The target is a bacterial helix-turn-helix domain-containing protein.

Target sequence: MSATTAHSGAENGDPDGTDGLGPLLTPGEVAKMFHVNPRTVTRWARSGKITSVRTLGGHRRYLQREIEALLAPGATTIGTN

Starting nanobody, numbered sequentially along the chain: AVQLQASGGGFVQPGGSLRLSCAASGFTFSRYIMGWFRQAPGKEREFVSAINNNGDTTLYADSVKGRFTISRDNSKNTVYLQMNSLRAEDTATYYCAARRFDPEDPDKGKPYWGQGTQVTVSS

A model of the two together, with the target as the first chain:
């Protein structure tokens, strides 16, 4: 689940492989967005609350799409409840 | 009673600009992340932009990056969306939302939603 690879069709794309994943965020960006410690973001990832991927250099990144879902769970569903 | 009142929508030509506002009441505005979402007829509601509590961090959907700017004024309990270079595909009802997180469990809680304001981009 946490391993997502970029496709080679975007030769001039970001070397971190963003073409197949959509926008990616650093741990610091996520922490700032939610006003939490970066270690808290890592804990969320390890517990499966958000999906992380690693760059070729081993740096952890987070899918912006997952962060969007946290901001508005059920945004794609009107009148749930 | 929580209220989020979005306004500023309208009819505009392609390439034009609009500025949306969302006035909030009934909660401590400065403790909430604010966001804009939009829904066109027959489509799923989609993320547009978000801004954190003090306004120092923003997110944008790729489809609007470089054209839209989110901002907030905590003294007026209002979040804004400046929309430039509008296109027909930006036509939708735009909703503001407010979300606060529990650091122990980011799945807890649910957002407050506004009623929305219509944006129509057509020649």
């Amino acid at each position: 689940m946490s391993a997502t690879t970029a496709h080679s069709g975007a030769e001039n794309g970001d070397p971190d492989g963003t073409d197949g994943l959509g926008p990616l965020l650093t741990p610091g960006e996520v922490a700032k967005m939610f006003h939490v410690n970066p270690r808290t973001v890592t804990r969320w990832a390890r517990s499966g609350k958000i999906t992380s991927v690693r760059t070729l250099g081993g740096h952890r990144r987070y899918l912006q799409r997952e962060i969007e879902a946290l901001l508005a769970p059920g945004a794609t569903t009107i009148g749930t409840n | 009673a929580v209220q989020l009142q979005a306004s500023g929508g309208g009819f505009v030509q392609p390439g034009g600009s609009l500025r949306l506002s969302c006035a909030a009441s009934g909660f401590t505005f400065s403790r909430y992340i604010m966001g804009w979402f939009r829904q066109a007829p027959g489509k799923e509601r989609e993320f547009v932009s978000a801004i954190n509590n003090n306004g120092d961090t923003t997110l944008y959907a790729d489809s609007v990056k470089g054209r839209f700017t989110i901002s907030r004024d905590n003294s007026k309990n209002t979040v804004y969306l400046q929309m430039n270079s509008l296109r027909a595909e930006d036509t939708a009802t735009y909703y503001c939302a407010a979300r606060r997180f529990d650091p122990e469990d980011p799945d807890k809680g649910k957002p407050y939603w506004g009623q929305g304001t219509q944006v129509t981009v057509s020649s």

All structures and binding outcomes here come from prediction, and none has been measured.

Carrying N53G and L59Y, both in CDR2, the binder is predicted to bind far worse than the parent sequence, meaning the best design so far. In the parent, binder N53 rests against target H35, and binder L59 against the hydrophobic target residues L25 and M33. The mutant cannot be placed reliably on the target, so there are no new contacts to read. A bulky, partly polar tyrosine may suit that patch poorly, but either substitution could be responsible. The parent is kept.

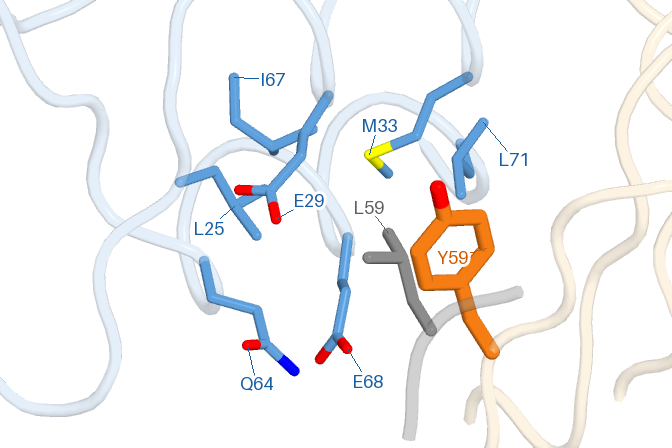
L59Y, with the old side chain in gray, the new one in orange, and target residues including L25, M33 and Q64 in blue. These views use one predicted model apiece and draw its polar contacts as dashes; the text counts only contacts that most of the models share.

For the mutant pairing N53G with T57S, the computed verdict is an improved binder. Glycine gives up most of the contact with target H35, while S57, also in CDR2, reaches target K32 as well as the M33 that threonine touched. Nearby, binder N52 gains a hydrogen bond to target H35, and binder N54 and D56 settle against target H35 and K32, respectively. Binder P111 loses its contact with target P73. A more flexible loop may let the neighbors fit better, though neither substitution can claim the gain alone. This mutant becomes the parent sequence.

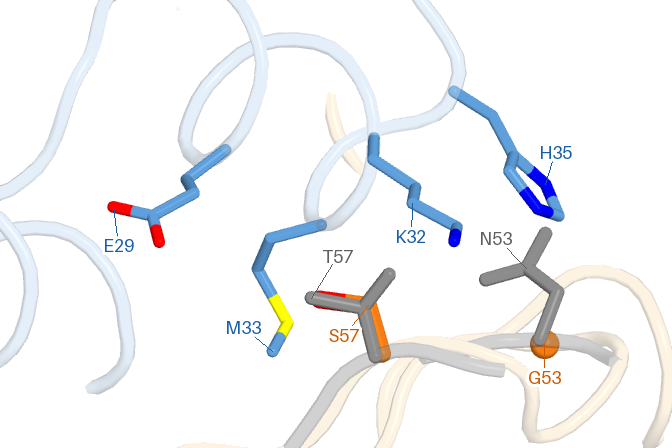
T57S and N53G beside target E29, K32, M33 and H35.

Following I33M in CDR1 and N52S in CDR2, the complex shows impaired binding in the prediction. The binder's new methionine meets the same target residues as isoleucine did: M33, F34 and L71. Serine still touches target M33 but lacks the hydrogen bonds that asparagine made to target H35 and the K32 backbone. Its shorter reach is a plausible cause, although the methionine may contribute. Both substitutions are dropped.

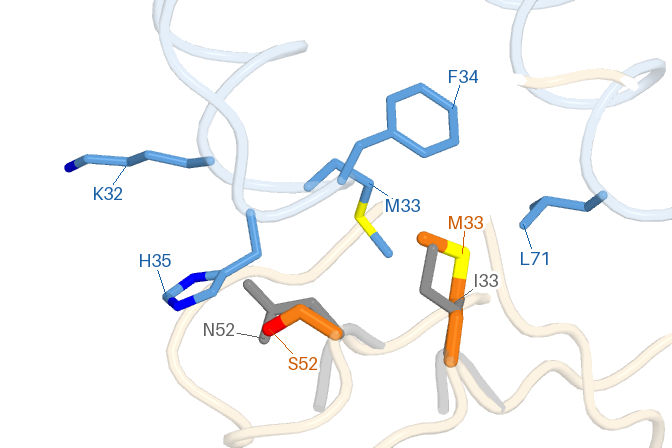
I33M and N52S with target K32, M33, F34, H35 and L71.

Predicted binding after F101D and P103E, both in CDR3, is worse than that of the parent sequence. Binder F101 lies against target F34, L70 and L71, of which aspartate keeps only F34. Binder P103 contacts target V36 and hydrogen bonds through its backbone to target R43 and W44, whereas glutamate only grazes V36 and W44. The salt bridge from binder D107 to target K49 also disappears. Placing carboxylates against a largely nonpolar surface probably strips them of water with little in return. The parent stands.

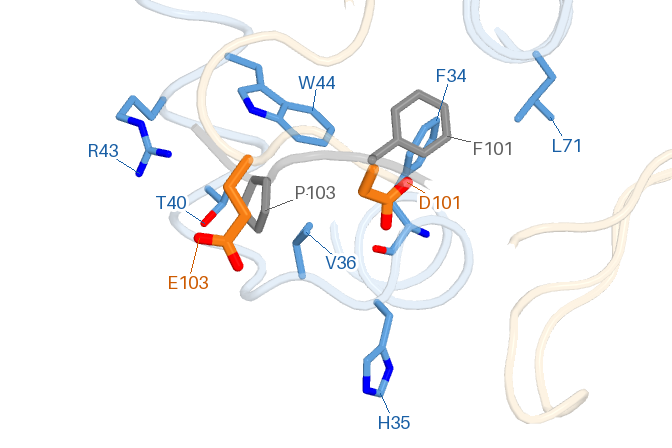
F101D and P103E among target F34, V36, R43, W44 and L71.

With F101L alone, the binder is predicted to improve on the parent sequence. Leucine keeps the contact with target F34 and exchanges L70 and L71 for W44. The gain belongs to this one substitution, and it suggests that a smaller, branched hydrophobic side chain fits here better than a flat ring. F101L is carried forward.

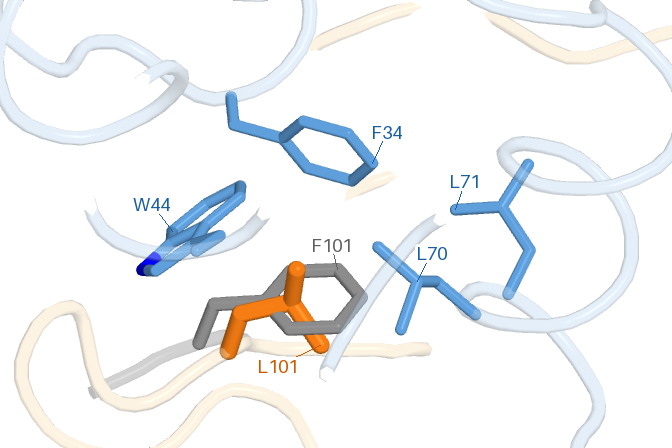
F101L with target F34, W44, L70 and L71.

The CDR2 mutant with N54S and L59Y is judged, by prediction, a greatly impaired binder. In the parent, binder N54 touches target H35 and binder L59 covers target L25 and M33. No dependable arrangement emerges for the mutant, so contacts cannot explain the loss. L59Y has now accompanied a large drop with two different partners, which casts suspicion on the tyrosine. Neither substitution is kept.

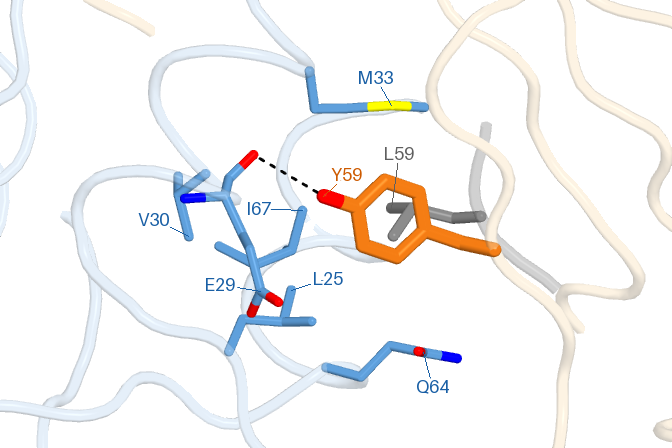
L59Y near target L25, E29, V30, M33, Q64 and I67.

After N52V, the modelled complex shows severely impaired binding. The binder's asparagine sits against target M33 and hydrogen bonds to the backbone of target K32. Valine has no polar side-chain group to make that bond, and the mutant finds no trustworthy placement. Together with the earlier serine mutant, this suggests that the site needs both the reach and the amide of asparagine. N52 stays.

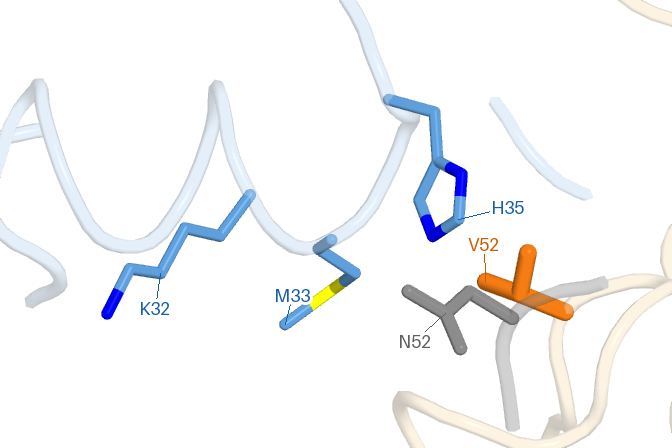
N52V beside target K32, M33 and H35.

Binding after D107S, in CDR3, is expected to be worse than that of the parent sequence. The aspartate forms a salt bridge with target K49, while the neutral serine merely brushes target L70. Binder D56 also loses a backbone hydrogen bond to target K32, and binder D62 parts from target P23. The missing charge pair is the simplest explanation, and D107 is retained.

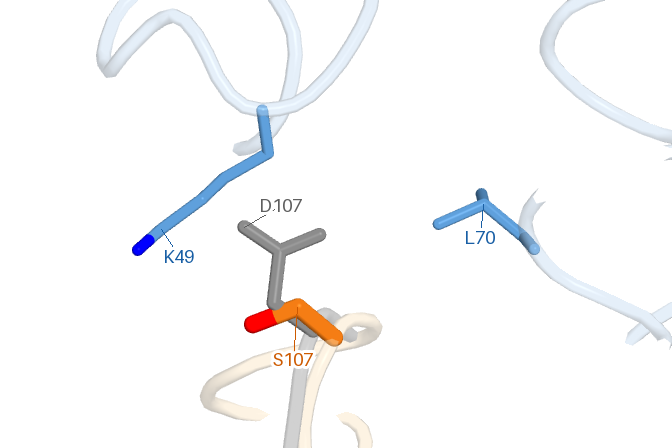
D107S with target K49 and L70.

Carrying S57V in CDR2 and P111G in CDR3, the binder has better predicted binding than the parent sequence. Valine offers target K32 and M33 a more hydrophobic surface than serine did. Binder P111 lay against target P73 with a backbone hydrogen bond to T76, whereas glycine only skims target P73 and T77. The binder shifts: its framework residues F37 and F47 now reach target L71, its A97 meets target P73, and its D56 lets go of target K32. Removing the proline ring may allow this new seating, but the two effects are not separated. Both substitutions enter the parent sequence.

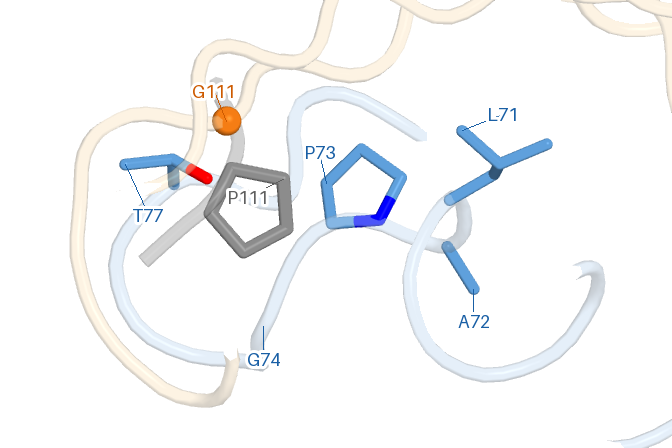
P111G alongside target L71, A72, P73, G74 and T77.

For I33F with L59Q, the prediction is a much poorer binder. Phenylalanine in CDR1 keeps contact with target M33 and L71 but loses the F34 that isoleucine reached. Glutamine still lies against target L25 and M33, now putting a polar amide where leucine offered hydrocarbon. An ill-fitting ring, a polarity mismatch or both could account for the drop. The parent is unchanged.

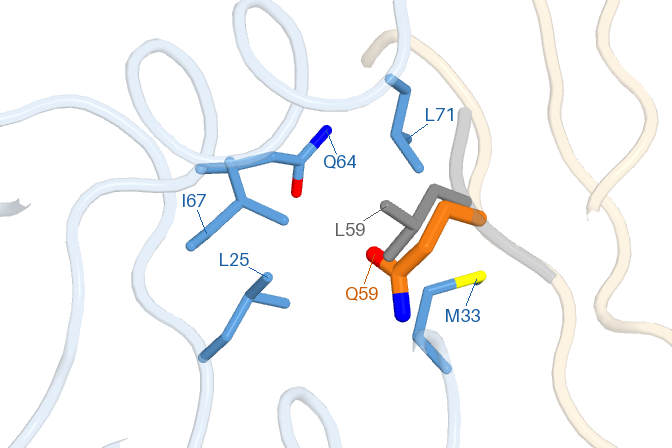
L59Q among target L25, M33, Q64, I67 and L71.

Following V57F and L59Y, the complex shows far weaker computed binding. Both CDR2 rings keep the old contacts and add more: F57 reaches target E29, and Y59 reaches target E68 and hydrogen bonds to target Q64. However, binder framework residue Y60 loses its backbone hydrogen bond to that same Q64. The larger side chains may disturb the seating of this strand, so added contacts need not mean a better fit. The mutant is set aside.

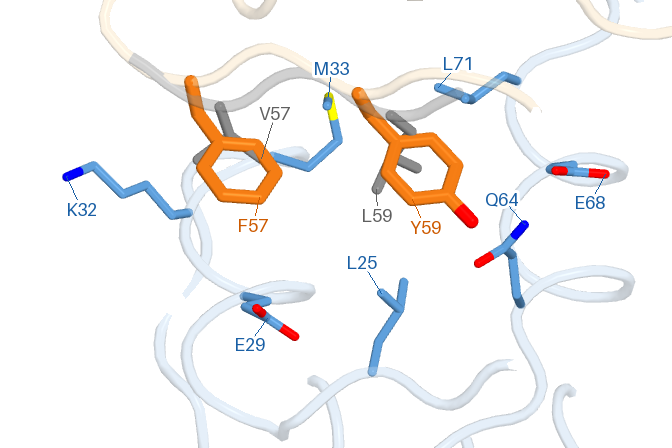
L59Y and V57F with target L25, E29, K32, M33, Q64 and E68.

Predicted binding after I33T is on par with that of the parent sequence. Threonine, branched like isoleucine, preserves the contacts with target M33 and L71. It loses target F34 but adds a hydrogen bond to the backbone of target M33, and these changes may roughly cancel. With no clear gain, the parent keeps isoleucine.

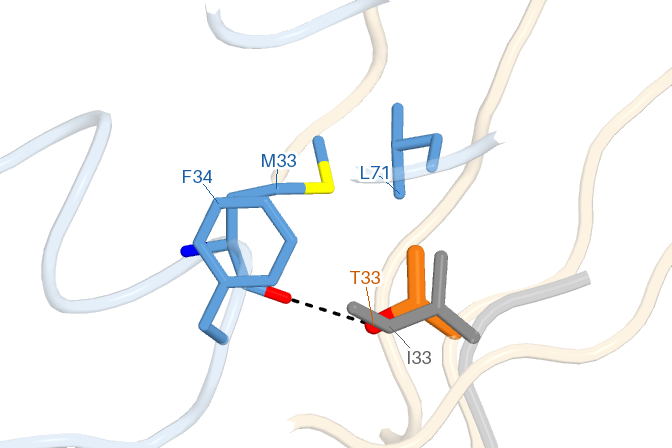
I33T beside target M33, F34 and L71.

Bearing L101D and D105R in CDR3, the binder is predicted to fall far below the parent sequence. In the current parent, L101 nestles against target F34, W44 and L70, and aspartate again holds only F34. Binder D105 forms a salt bridge with target K49, whereas arginine makes no lasting target contact. Lost hydrophobic burial and a positive charge near the lysine may both matter. Neither substitution is adopted.

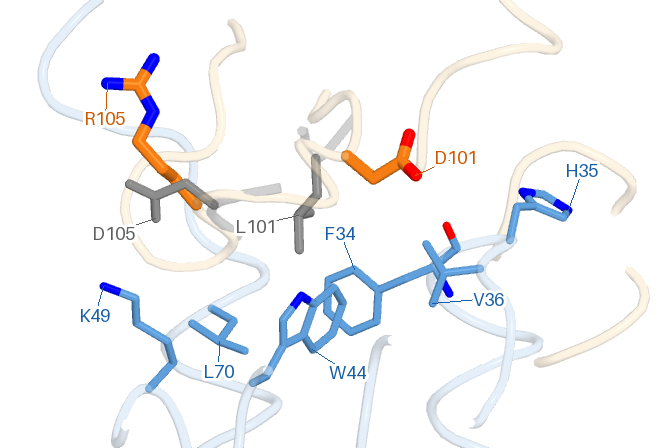
L101D and D105R with target F34, W44, K49 and L70.

The computed verdict on L59Y combined with E104D is a strongly impaired binder. In CDR3, the shorter aspartate preserves glutamate's salt bridge with target R43. Tyrosine still covers target L25 and M33 and adds a hydrogen bond to the target E29 backbone, but binder Y60 again loses its bond to target Q64. Binder P103 and D107 also separate from target V36 and K49, respectively. Every mutant containing L59Y has fared far worse, which implicates the tyrosine without isolating it. The parent remains.

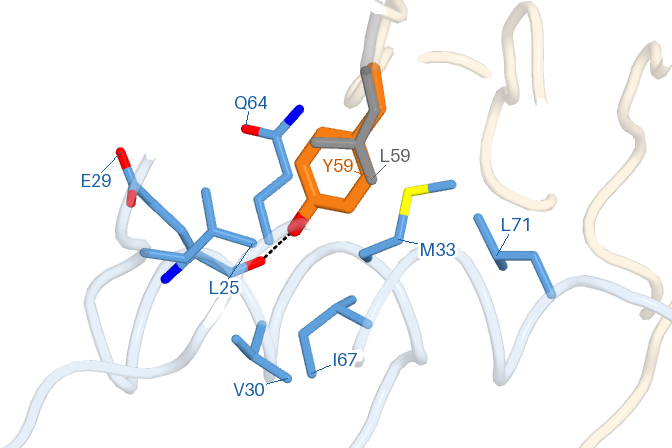
L59Y surrounded by target L25, E29, M33, Q64 and L71.

After the CDR3 substitutions P106R and G111R, the modelled complex binds much more weakly. R106 keeps proline's contacts with target W44, K49 and L70 and hydrogen bonds to the K49 backbone. R111 presses on target P73, which glycine only skimmed, and bonds to the target A72 backbone. Yet binder D107 loses its salt bridge, and binder F47 and L101 lose target L71 and L70, respectively. Added bulk, or positive charge beside target K49, may outweigh the new bonds. Both are discarded.

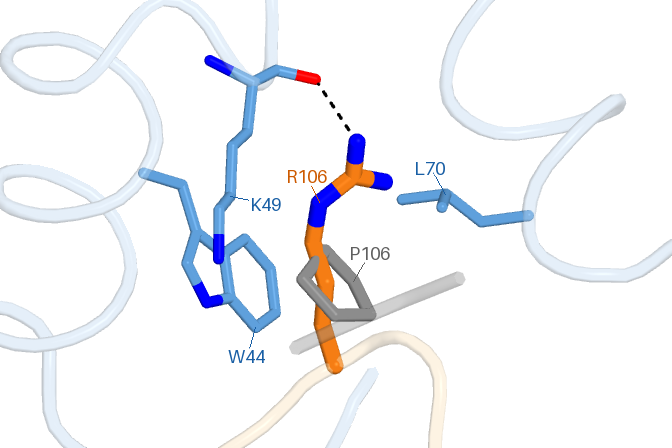
P106R next to target W44, K49 and L70.

Binding after A98V and G111D, also in CDR3, is predicted to be far worse than that of the parent sequence. Alanine's faint contact with target P73 vanishes with valine, while aspartate rests on P73 more fully than glycine did. Binder F37 and F47 lose target L71, and binder A97 loses target P73, the very contacts gained with S57V and P111G. A side chain at binder position 111 may obstruct that seating, though A98V could share the blame. The parent is kept.

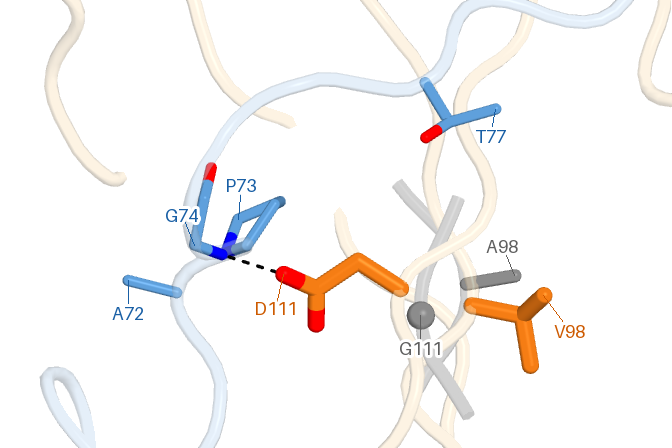
G111D and A98V with target A72, P73, G74 and T77.

The best design of the series carries N53G, T57V (by way of serine), F101L and P111G. It is predicted to bind far better than the starting nanobody, with a confidently modelled interface.

Final sequence: AVQLQASGGGFVQPGGSLRLSCAASGFTFSRYIMGWFRQAPGKEREFVSAINGNGDVTLYADSVKGRFTISRDNSKNTVYLQMNSLRAEDTATYYCAARRLDPEDPDKGKGYWGQGTQVTVSS

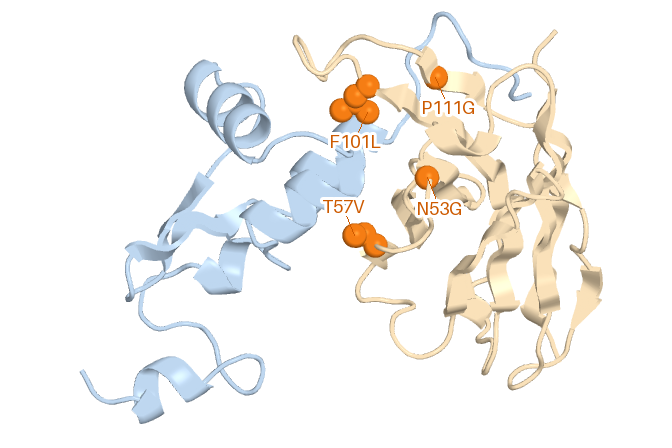
The whole final complex, with the target in pale blue, the binder in pale orange, and side chains that differ from the start as orange spheres.

Against this target, the predictions favor moderately sized hydrophobic side chains: binder L59 on target L25 and M33, binder L101 on target F34, W44 and L70, and binder V57 on target K32 and M33. Binder position 33 accepts isoleucine or threonine. The binder's framework aromatics F37, F47 and W113 together cover target L71 to P73, and its P103 and P106 lie against target V36 and W44, respectively. Glycines at binder positions 53 and 111 belong to the favored design, although each arrives with a partner substitution.

Among polar contacts, the predictions favor keeping binder N52 bonded to the target K32 backbone, the binder Y60 backbone bonded to target Q64, and an acidic CDR3, with E104 facing target R43 and D105 and D107 facing target K49. They disfavor valine at binder position 52 and removing the charge at 107. On the less certain evidence of paired substitutions, they also disfavor tyrosine or glutamine at binder position 59, carboxylates at 101 and 103, arginine at 105 or 106, and charged side chains at 111.